Reading the interface of a minibinder against an Enterococcus GIY-YIG nuclease

The target is a GIY-YIG nuclease family protein from Enterococcus: MNPNKEFLKNKANALPEKPGVYLMKDQHNEVLYVGKAKSLKQRVVSYFRKNQQHANKVLRLVYNVVDFETIETDTELDALLLECRLIQAFHPIYNRQMNHSANYCFVDLTNHSFTITQTPQIGSYGPFRQTKNCLCCFNYCQKRFNCRLSTN

The starting design is a minibinder of 66 residues: SKEQLEKDLELAEKYKKEVEEAYEKRSKNEDNPDMPEEEELEVRNLLFQIYLLIQAIKIIKKRLAQ

Here is the predicted structure of the unmutated complex.
């Protein structure tokens, strides 16, 4: 059991029930994981509940966490976009390990075009599920409305 | 043509509403860190699709104003 769990649980219980992003940190203040939440309180508290039977991936994360930061956003969409940028900025070890697989893709919207890649690049969004339906849905929006996407 | 842009705008807004409803339905368990990875990715895909539709609607409206 993580010896900091009571501290973390108490800190999480003080969080607002607002959307946002959380950054899990180790004892060296390094960012281990970046996640988004529809409700910051509900999501972060759930990591540290007593008697929680987490999957091994989550258990390894929880074991190493000593503190966290949060950034509240106005909407879940803003939380997703911010999460994407922070994952790209920090490249957290548990985001890489949890996202290592053939089922992920990233979207690059530079040059008013839409490109799907397997690896993140500066300015890309992700991770997203890479399926035939996912690729069709993203390309469908661009093609059906005869629009080129813009960063602004 | 202006008529085609108005039809495209109407369709885009209708589709955006449908995706928003799908997102609300599928996101009920989003704050569970043990949510199956495939379900979490589906929710992420829906939310990003809303973002893309917002951008498309903005572009169509800009063209209509010209």
């Amino acid at each position: 059991m993580n010896p900091n769990k009571e501290f973390l649980k108490n800190k999480a219980n003080a969080l607002p029930e607002k959307p946002g992003v959380y950054l899990m940190k180790d004892q060296h203040n390094e960012v281990l994981y970046v996640g988004k939440a529809k409700s910051l309180k509900q999501r972060v508290v759930s990591y540290f509940r007593k008697n929680q039977q987490h999957a091994n991936k989550v258990l390894r994360l929880v074991y190493n966490v000593v503190d966290f930061e949060t950034i509240e956003t106005d909407t879940e969409l803003d939380a997703l976009l911010l999460e994407c940028r922070l994952i790209q900025a920090f490249h957290p070890i548990y985001n890489r390990q949890m996202n290592h697989s053939a089922n992920y893709c990233f979207v690059d919207l530079t040059n008013h075009s839409f490109t799907i890649t397997q690896t993140p690049q500066i300015g890309s969004y992700g991770p997203f599920r890479q399926t035939k339906n996912c690729l069709c849905c993203f390309n469908y929006c661009q093609k059906r409305f005869n629009c080129r996407l813009s960063t602004n | 043509s202006k008529e085609q842009l108005e039809k495209d705008l109407e369709l885009a807004e209708k589709y955006k509403k449908e995706v928003e409803e799908a997102y609300e339905k599928r996101s009920k368990n989003e704050d569970n860190p043990d949510m199956p990875e495939e379900e979490e990715l589906e929710v992420r895909n829906l939310l990003f699709q809303i973002y893309l539709l917002i951008q498309a609607i903005k572009i169509i409206k800009k063209r209509l104003a010209q």

The binder has two helices joined by a loop. Its second helix lies along target residues Leu77, Leu80, Tyr104 and Phe128, its loop meets the more polar stretch from target Lys36 to Ala55, and its first helix reaches target Glu76 and Phe145. All structures and outcomes here are computed, not measured. Each mutant is compared with the parent sequence, meaning the best design so far.

What is the predicted binding consequence of E30Q/E42Q?

Result: Negligible. In the binder's loop, Gln30 replaces a salt bridge to target Lys36 with hydrogen bonds to target Lys36 and Glu76. On the second helix, position 42 loses its salt bridge to target Arg129. The gains and losses may cancel, and the parent sequence stays.

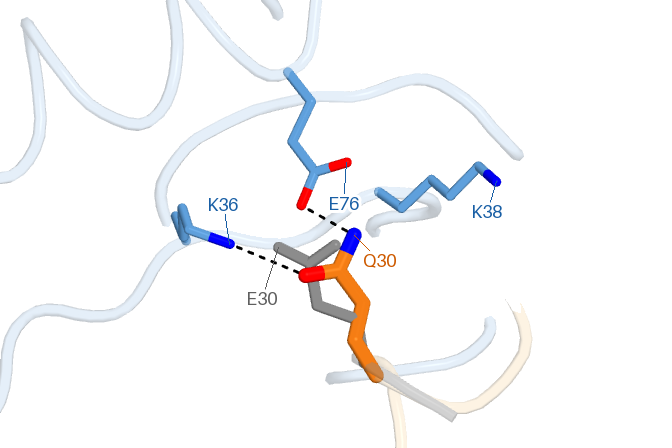
E30Q, with the old side chain in gray, the new one in orange, and target Lys36, Lys38 and Glu76 in blue. The close-ups each come from a single predicted structure, whose polar contacts are dashed; the description keeps to bonds found in a majority of the models.

How is P33V/E38K predicted to bind compared with the parent sequence?

Result: More tightly, in the model. The loop's Pro33 rests against target Ser46 and Tyr47. Valine keeps both, adds target Arg43 and Val58, and makes a backbone hydrogen bond to Ser46, plausibly using the amide hydrogen that proline lacks. Binder Lys38 gives up the glutamate's links to target Asn103 and Arg129. Neither edit is tested alone, and both carry forward.

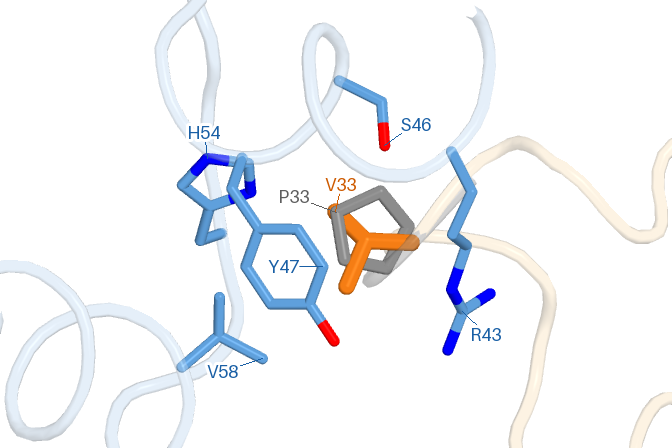
P33V beside target Arg43, Ser46, Tyr47 and Val58.

Which is expected to bind more tightly, F48W or the parent sequence?

Result: The parent sequence, by a wide predicted margin. Binder Phe48, midway along the second helix, nestles among target Val107, Tyr125, Phe128 and Phe138. Tryptophan finds new partners, including the backbone of target Gly126, but leaves Val107 and Phe138 as the binder shifts. The larger ring probably does not fit the original pocket.

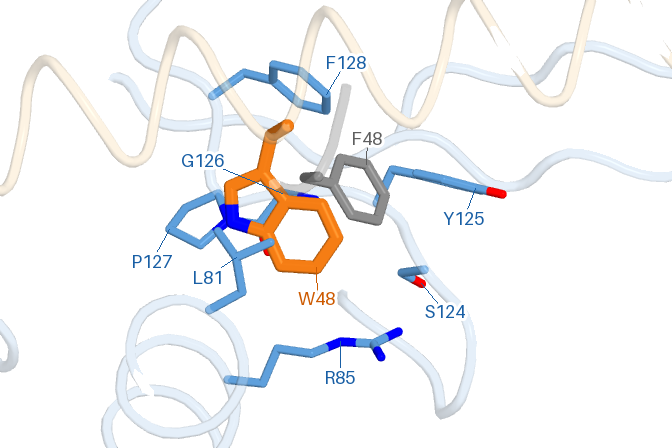
F48W among target Leu81, Arg85, Tyr125, Gly126 and Phe128.

Does V33P/R44Y retain less predicted affinity than the parent sequence?

Result: Yes, far less. Arg44, on the binder's second helix, forms a salt bridge with target Glu83 and a hydrogen bond to the backbone of target Pro127. Tyrosine cannot supply that positive charge, while proline undoes the earlier loop edit. The mutant cannot be placed reliably on the target, and either edit could contribute.

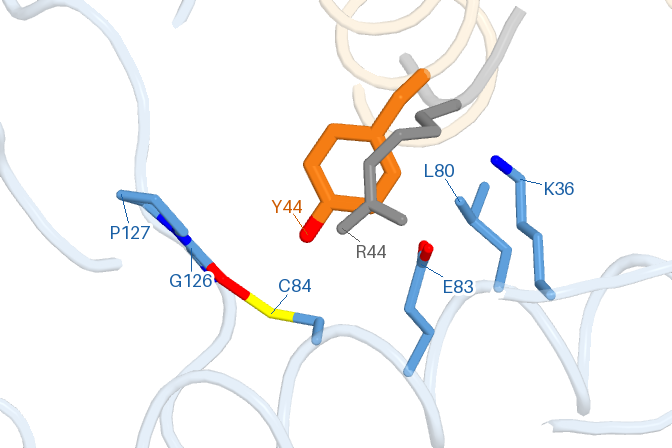
R44Y near target Leu80, Glu83 and Pro127.

Would you expect Y23H to destabilise the complex?

Result: Yes, the predicted destabilisation is large. Tyr23, on the binder's first helix, lies against target Glu76 and hydrogen bonds to it. The shorter histidine may fail to span that distance, though the mutant's placement is too uncertain to tell.

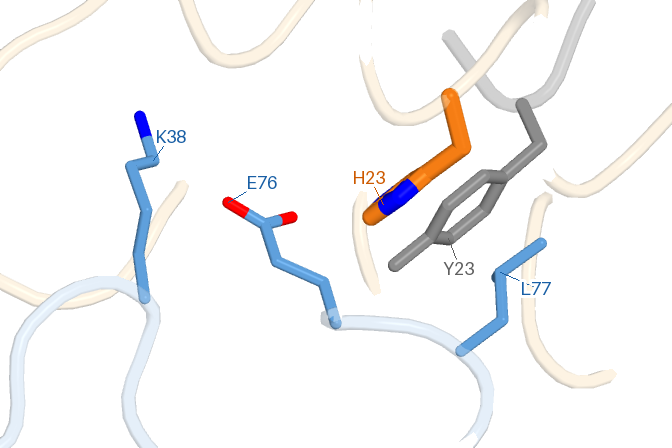
Y23H with target Lys38, Glu76 and Leu77.

Is A56L harmful or helpful to the modelled complex?

Result: Very harmful. Ala56, late in the binder's second helix, sits against target Phe145, and with leucine no dependable binding arrangement emerges. A branched hydrophobic side chain may be awkward to accommodate there.

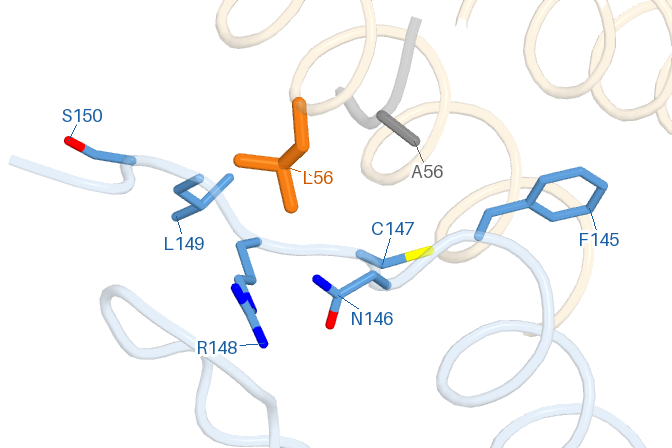
A56L laid onto the earlier design's pose, near target Phe145, Cys147 and Leu149.

What verdict describes the predicted effect of L11N/L47S on binding?

Result: Decline. Binder Leu11, on the first helix, contacts target Phe145, while Leu47, on the second, covers target Glu76, Leu77 and Leu80. Their polar replacements only graze these patches. Lost hydrophobic contact is the likely cost, although its division between the edits is unknown.

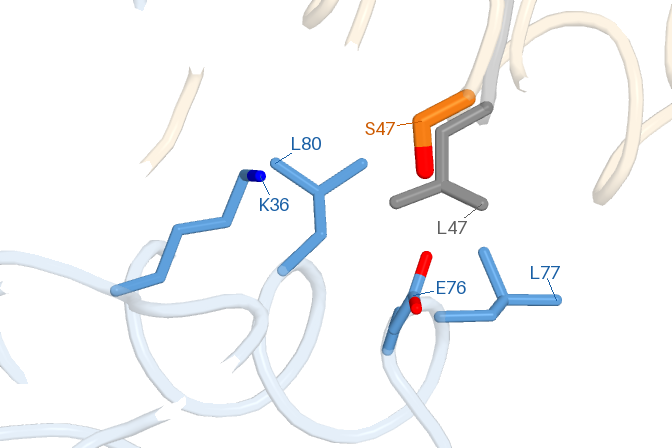
L47S facing target Glu76, Leu77 and Leu80.

How does R63Q bind in the model, compared with the parent sequence?

Result: About the same. Arg63, near the binder's C terminus, has no stable partner in the parent sequence, and glutamine merely brushes target Arg148. The position appears peripheral, and the edit is not kept.

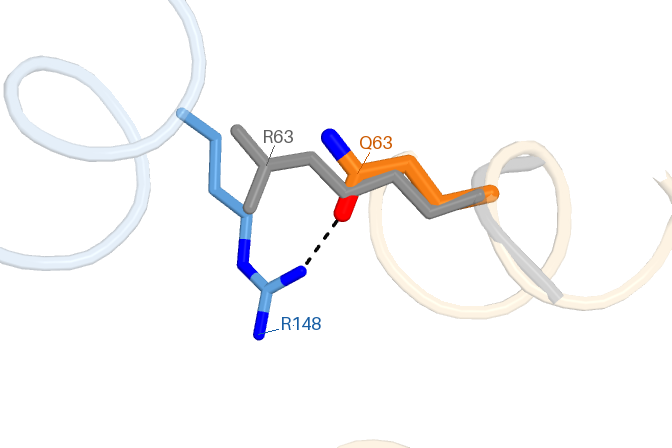
R63Q near target Arg148, with the old binder laid onto the new pose.

Between N45L/Q55M and the parent sequence, which has the tighter predicted binding?

Result: The parent sequence, by far. On the binder's second helix, Asn45 meets target Cys134 and Phe138, and Gln55 meets target Leu149. Such neighbours might seem to invite greasier side chains, yet the mutant has no trustworthy placement. The old contacts do not explain why.

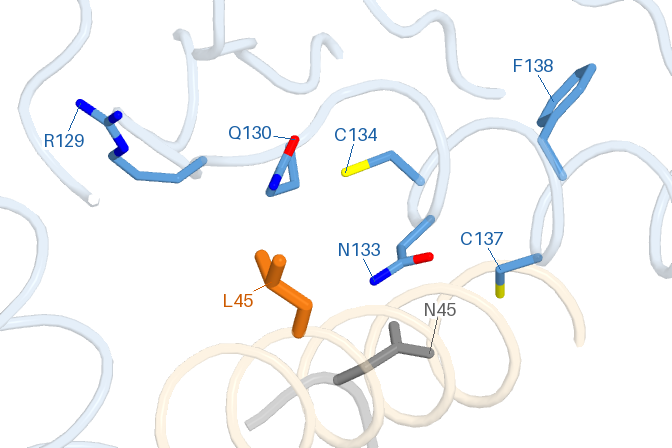
N45L beside target Arg129, Cys134 and Phe138.

Does L11I/N32L hold less computed affinity than the parent sequence?

Result: Yes, much less. Leucine cannot reproduce the side-chain hydrogen bonding of loop residue Asn32, which bonds to target Arg49. Isoleucine, branched nearer the backbone, may also fit target Phe145 differently from binder Leu11. With no reliable model of this complex, both explanations remain guesses.

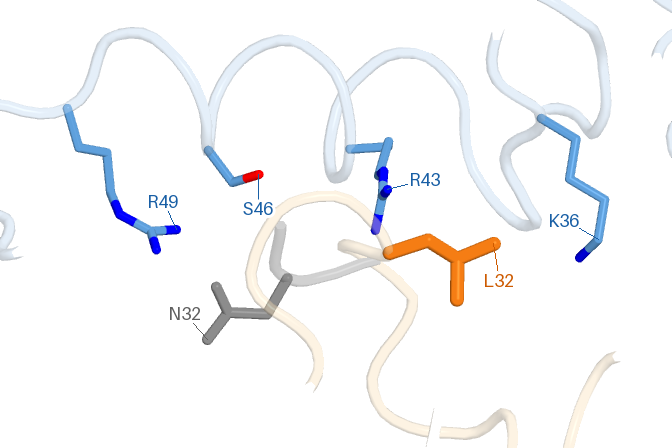
N32L laid onto the earlier design's pose, near target Arg43, Ser46 and Arg49.

Should we expect L41M to destabilise the complex?

Result: No, the complex is likely stabilised. Leu41, early in the binder's second helix, lies against target Tyr104 and Arg129. Methionine keeps both and also reaches target Phe128, perhaps because its unbranched chain is longer and more flexible. Some distant contacts with target Phe145 and Leu149 lapse, but the edit joins the parent sequence.

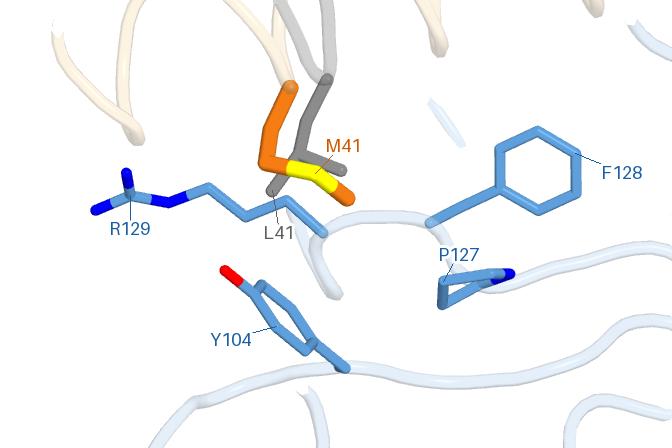
L41M among target Tyr104, Phe128 and Arg129.

Does R44H/F48W help or harm the predicted complex?

Result: It harms it greatly. Histidine is shorter than arginine and mostly neutral, so it is unlikely to preserve the salt bridge from binder Arg44 to target Glu83. However, F48W alone is already very costly in an earlier parent sequence, so histidine's share is unclear. The mutant's position on the target is unresolved.

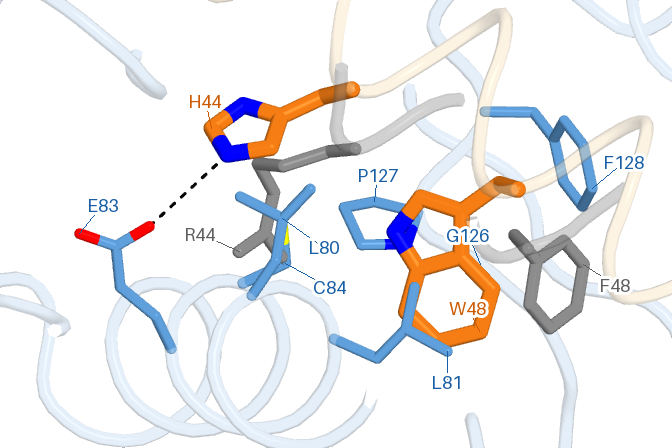
F48W and R44H with target Leu80, Glu83, Pro127 and Phe128.

What does Y15F/A56K mean for predicted binding?

Result: Improvement. On the binder's first helix, Tyr15 only skims target Cys137, whereas Phe15 settles against target Tyr140. Binder Lys56 lies along target Arg144 and Phe145 and hydrogen bonds to the Arg144 backbone. Leucine's earlier trouble at this position is therefore probably not just size: a flexible chain with a polar tip may fit where a branched one cannot. Both edits carry forward, their separate contributions unknown.

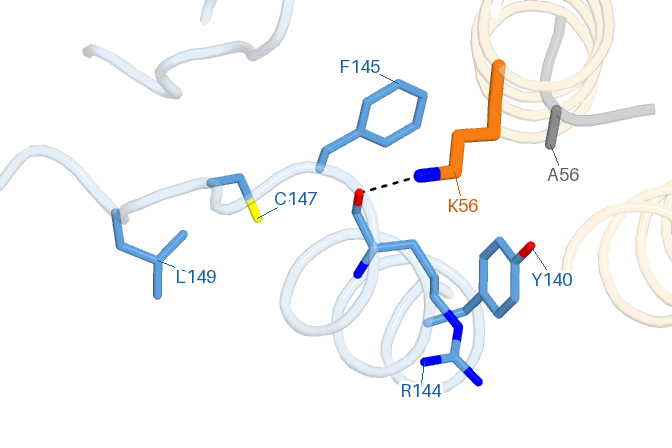
A56K beside target Tyr140, Arg144 and Phe145.

How is Y51D expected to bind relative to the parent sequence?

Result: Far more weakly, by prediction. Tyr51, on the binder's second helix, touches target Leu77, Leu81 and Tyr125, and hydrogen bonds to that tyrosine. Aspartate keeps only Leu77. Removing the ring and putting a charge beside hydrophobic residues probably both hurt.

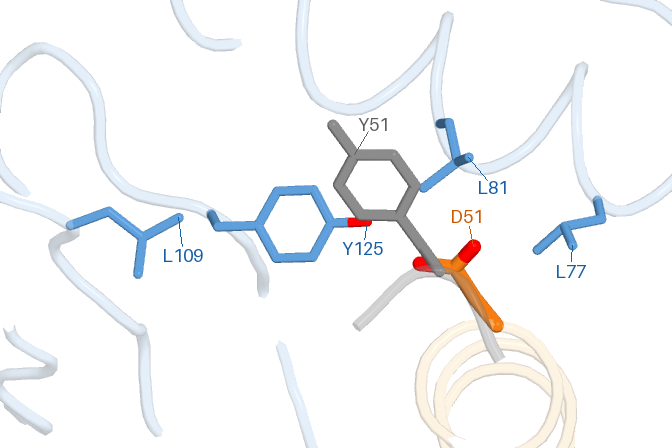
Y51D facing target Leu77, Leu81 and Tyr125.

Which binds more tightly in the model, M41L/R44W or the parent sequence?

Result: The parent sequence, and the predicted gap is large. One edit reverses the favorable methionine substitution. The other removes the charge that binder Arg44 offers target Glu83 and puts a bulky ring in its place. Both may matter, but no credible bound arrangement is available to check.

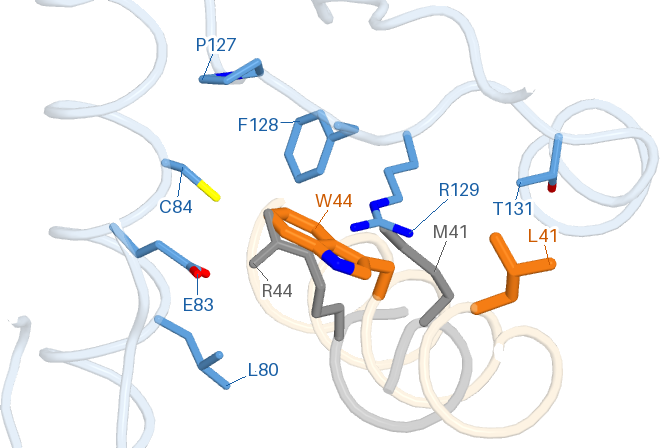
R44W and M41L near target Glu83, Pro127, Phe128 and Arg129.

Is R44Y/K56V left with less predicted affinity than the parent sequence?

Result: Yes, a great deal less. Binder Tyr44 still meets target Leu80 but trades target Glu83 and Pro127 for Lys36 and Arg129. Binder Val56 touches target Phe114 instead of Arg144 and Phe145. The whole binder shifts, suggesting that the lost polar links help hold it in register.

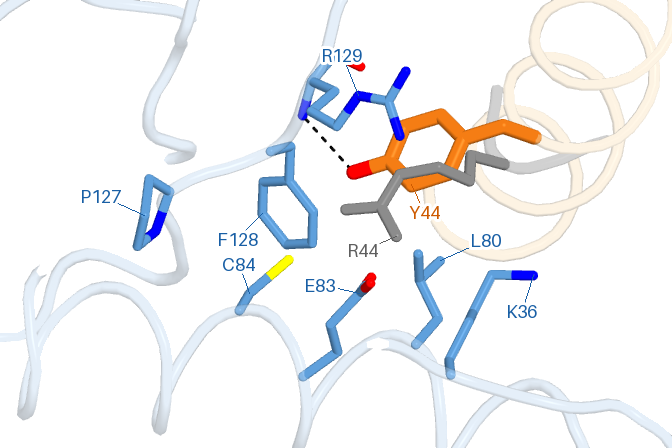
R44Y with target Lys36, Leu80, Glu83 and Arg129.

Would K28Q/D31N be expected to destabilise the complex?

Result: Yes, it is likely destabilised severely. In the binder's loop, Lys28 has little contact, but Asp31 hydrogen bonds to the backbone of target Lys38 and Ser39 and forms a salt bridge with target Arg43. Neutralising it in this positive patch is a plausible cost, though the edits come together and the mutant's placement is uncertain.

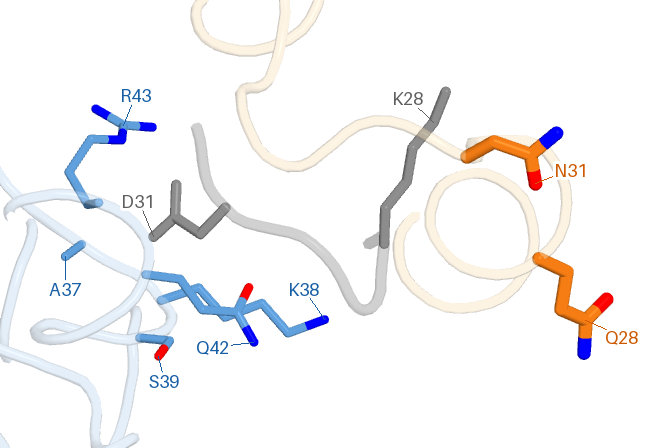
D31N and K28Q laid onto the earlier design's pose, near target Lys38, Ser39 and Arg43.

Is N32F helpful or harmful to the computed complex?

Result: Strongly harmful. Loop residue Asn32 rests against target Ser46, while phenylalanine meets target Lys36 and Glu83 with the binder repositioned. Neighbouring binder Asp31 loses its hydrogen bonds to target Lys38 and Ser39, so accommodating the ring seems to disrupt the loop's grip.

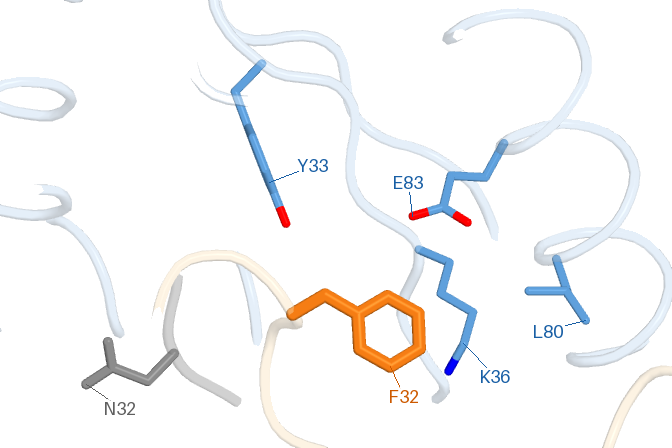
N32F near target Tyr33, Lys36 and Glu83, with the old binder laid onto the new pose.

Put briefly, what is the predicted binding consequence of D34V?

Result: Steep decline. Asp34, in the binder's loop, lies against target His54 and hydrogen bonds to it. Valine's side chain cannot make that bond, which may be why the mutant has no well-defined position on the target.

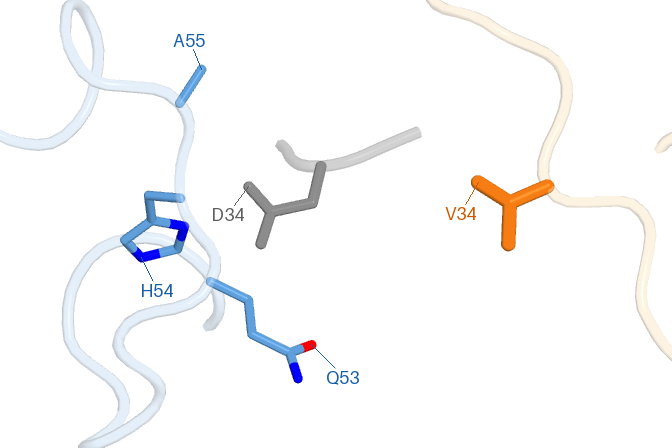
D34V laid onto the earlier design's pose, beside target Gln53, His54 and Ala55.

The best design overall carries Y15F/P33V/E38K/L41M/A56K and is predicted to bind far better than the start: SKEQLEKDLELAEKFKKEVEEAYEKRSKNEDNVDMPEKEEMEVRNLLFQIYLLIQKIKIIKKRLAQ

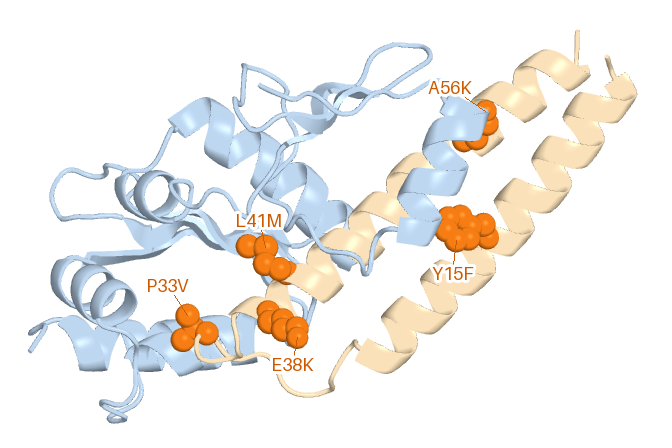
The final complex, with the target in pale blue, the binder in pale orange and the side chains that differ from the start as orange spheres.

The predictions favor a hydrophobic face on the binder's second helix, with closely matched shapes. That means methionine at 41 against target Tyr104 and Arg129, leucine at 47 beside target Leu77, phenylalanine at 48 against target Val107 and Phe128, and tyrosine at 51 bonding to target Tyr125. Within that face they favor Arg44, paired with target Glu83. Every mutant replacing it fares far worse, although each carries a second edit.

Around this core, the preferred binder has Tyr23 bonding to target Glu76, and a loop with Asp31 at target Arg43, a small polar Asn32, and Asp34 at target His54. Binder Val33, introduced with Lys38, adds contact with target Val58. Binder Phe15 and Lys56, also introduced together, cover target Tyr140, Arg144 and Phe145.

The predictions argue against tryptophan at binder position 48, aspartate at 51, histidine at 23, leucine at 56, rings at 44, and hydrophobic replacements at 32 or 34. Extra bulk appears useful only where it fits the surface and leaves the key polar anchors in place.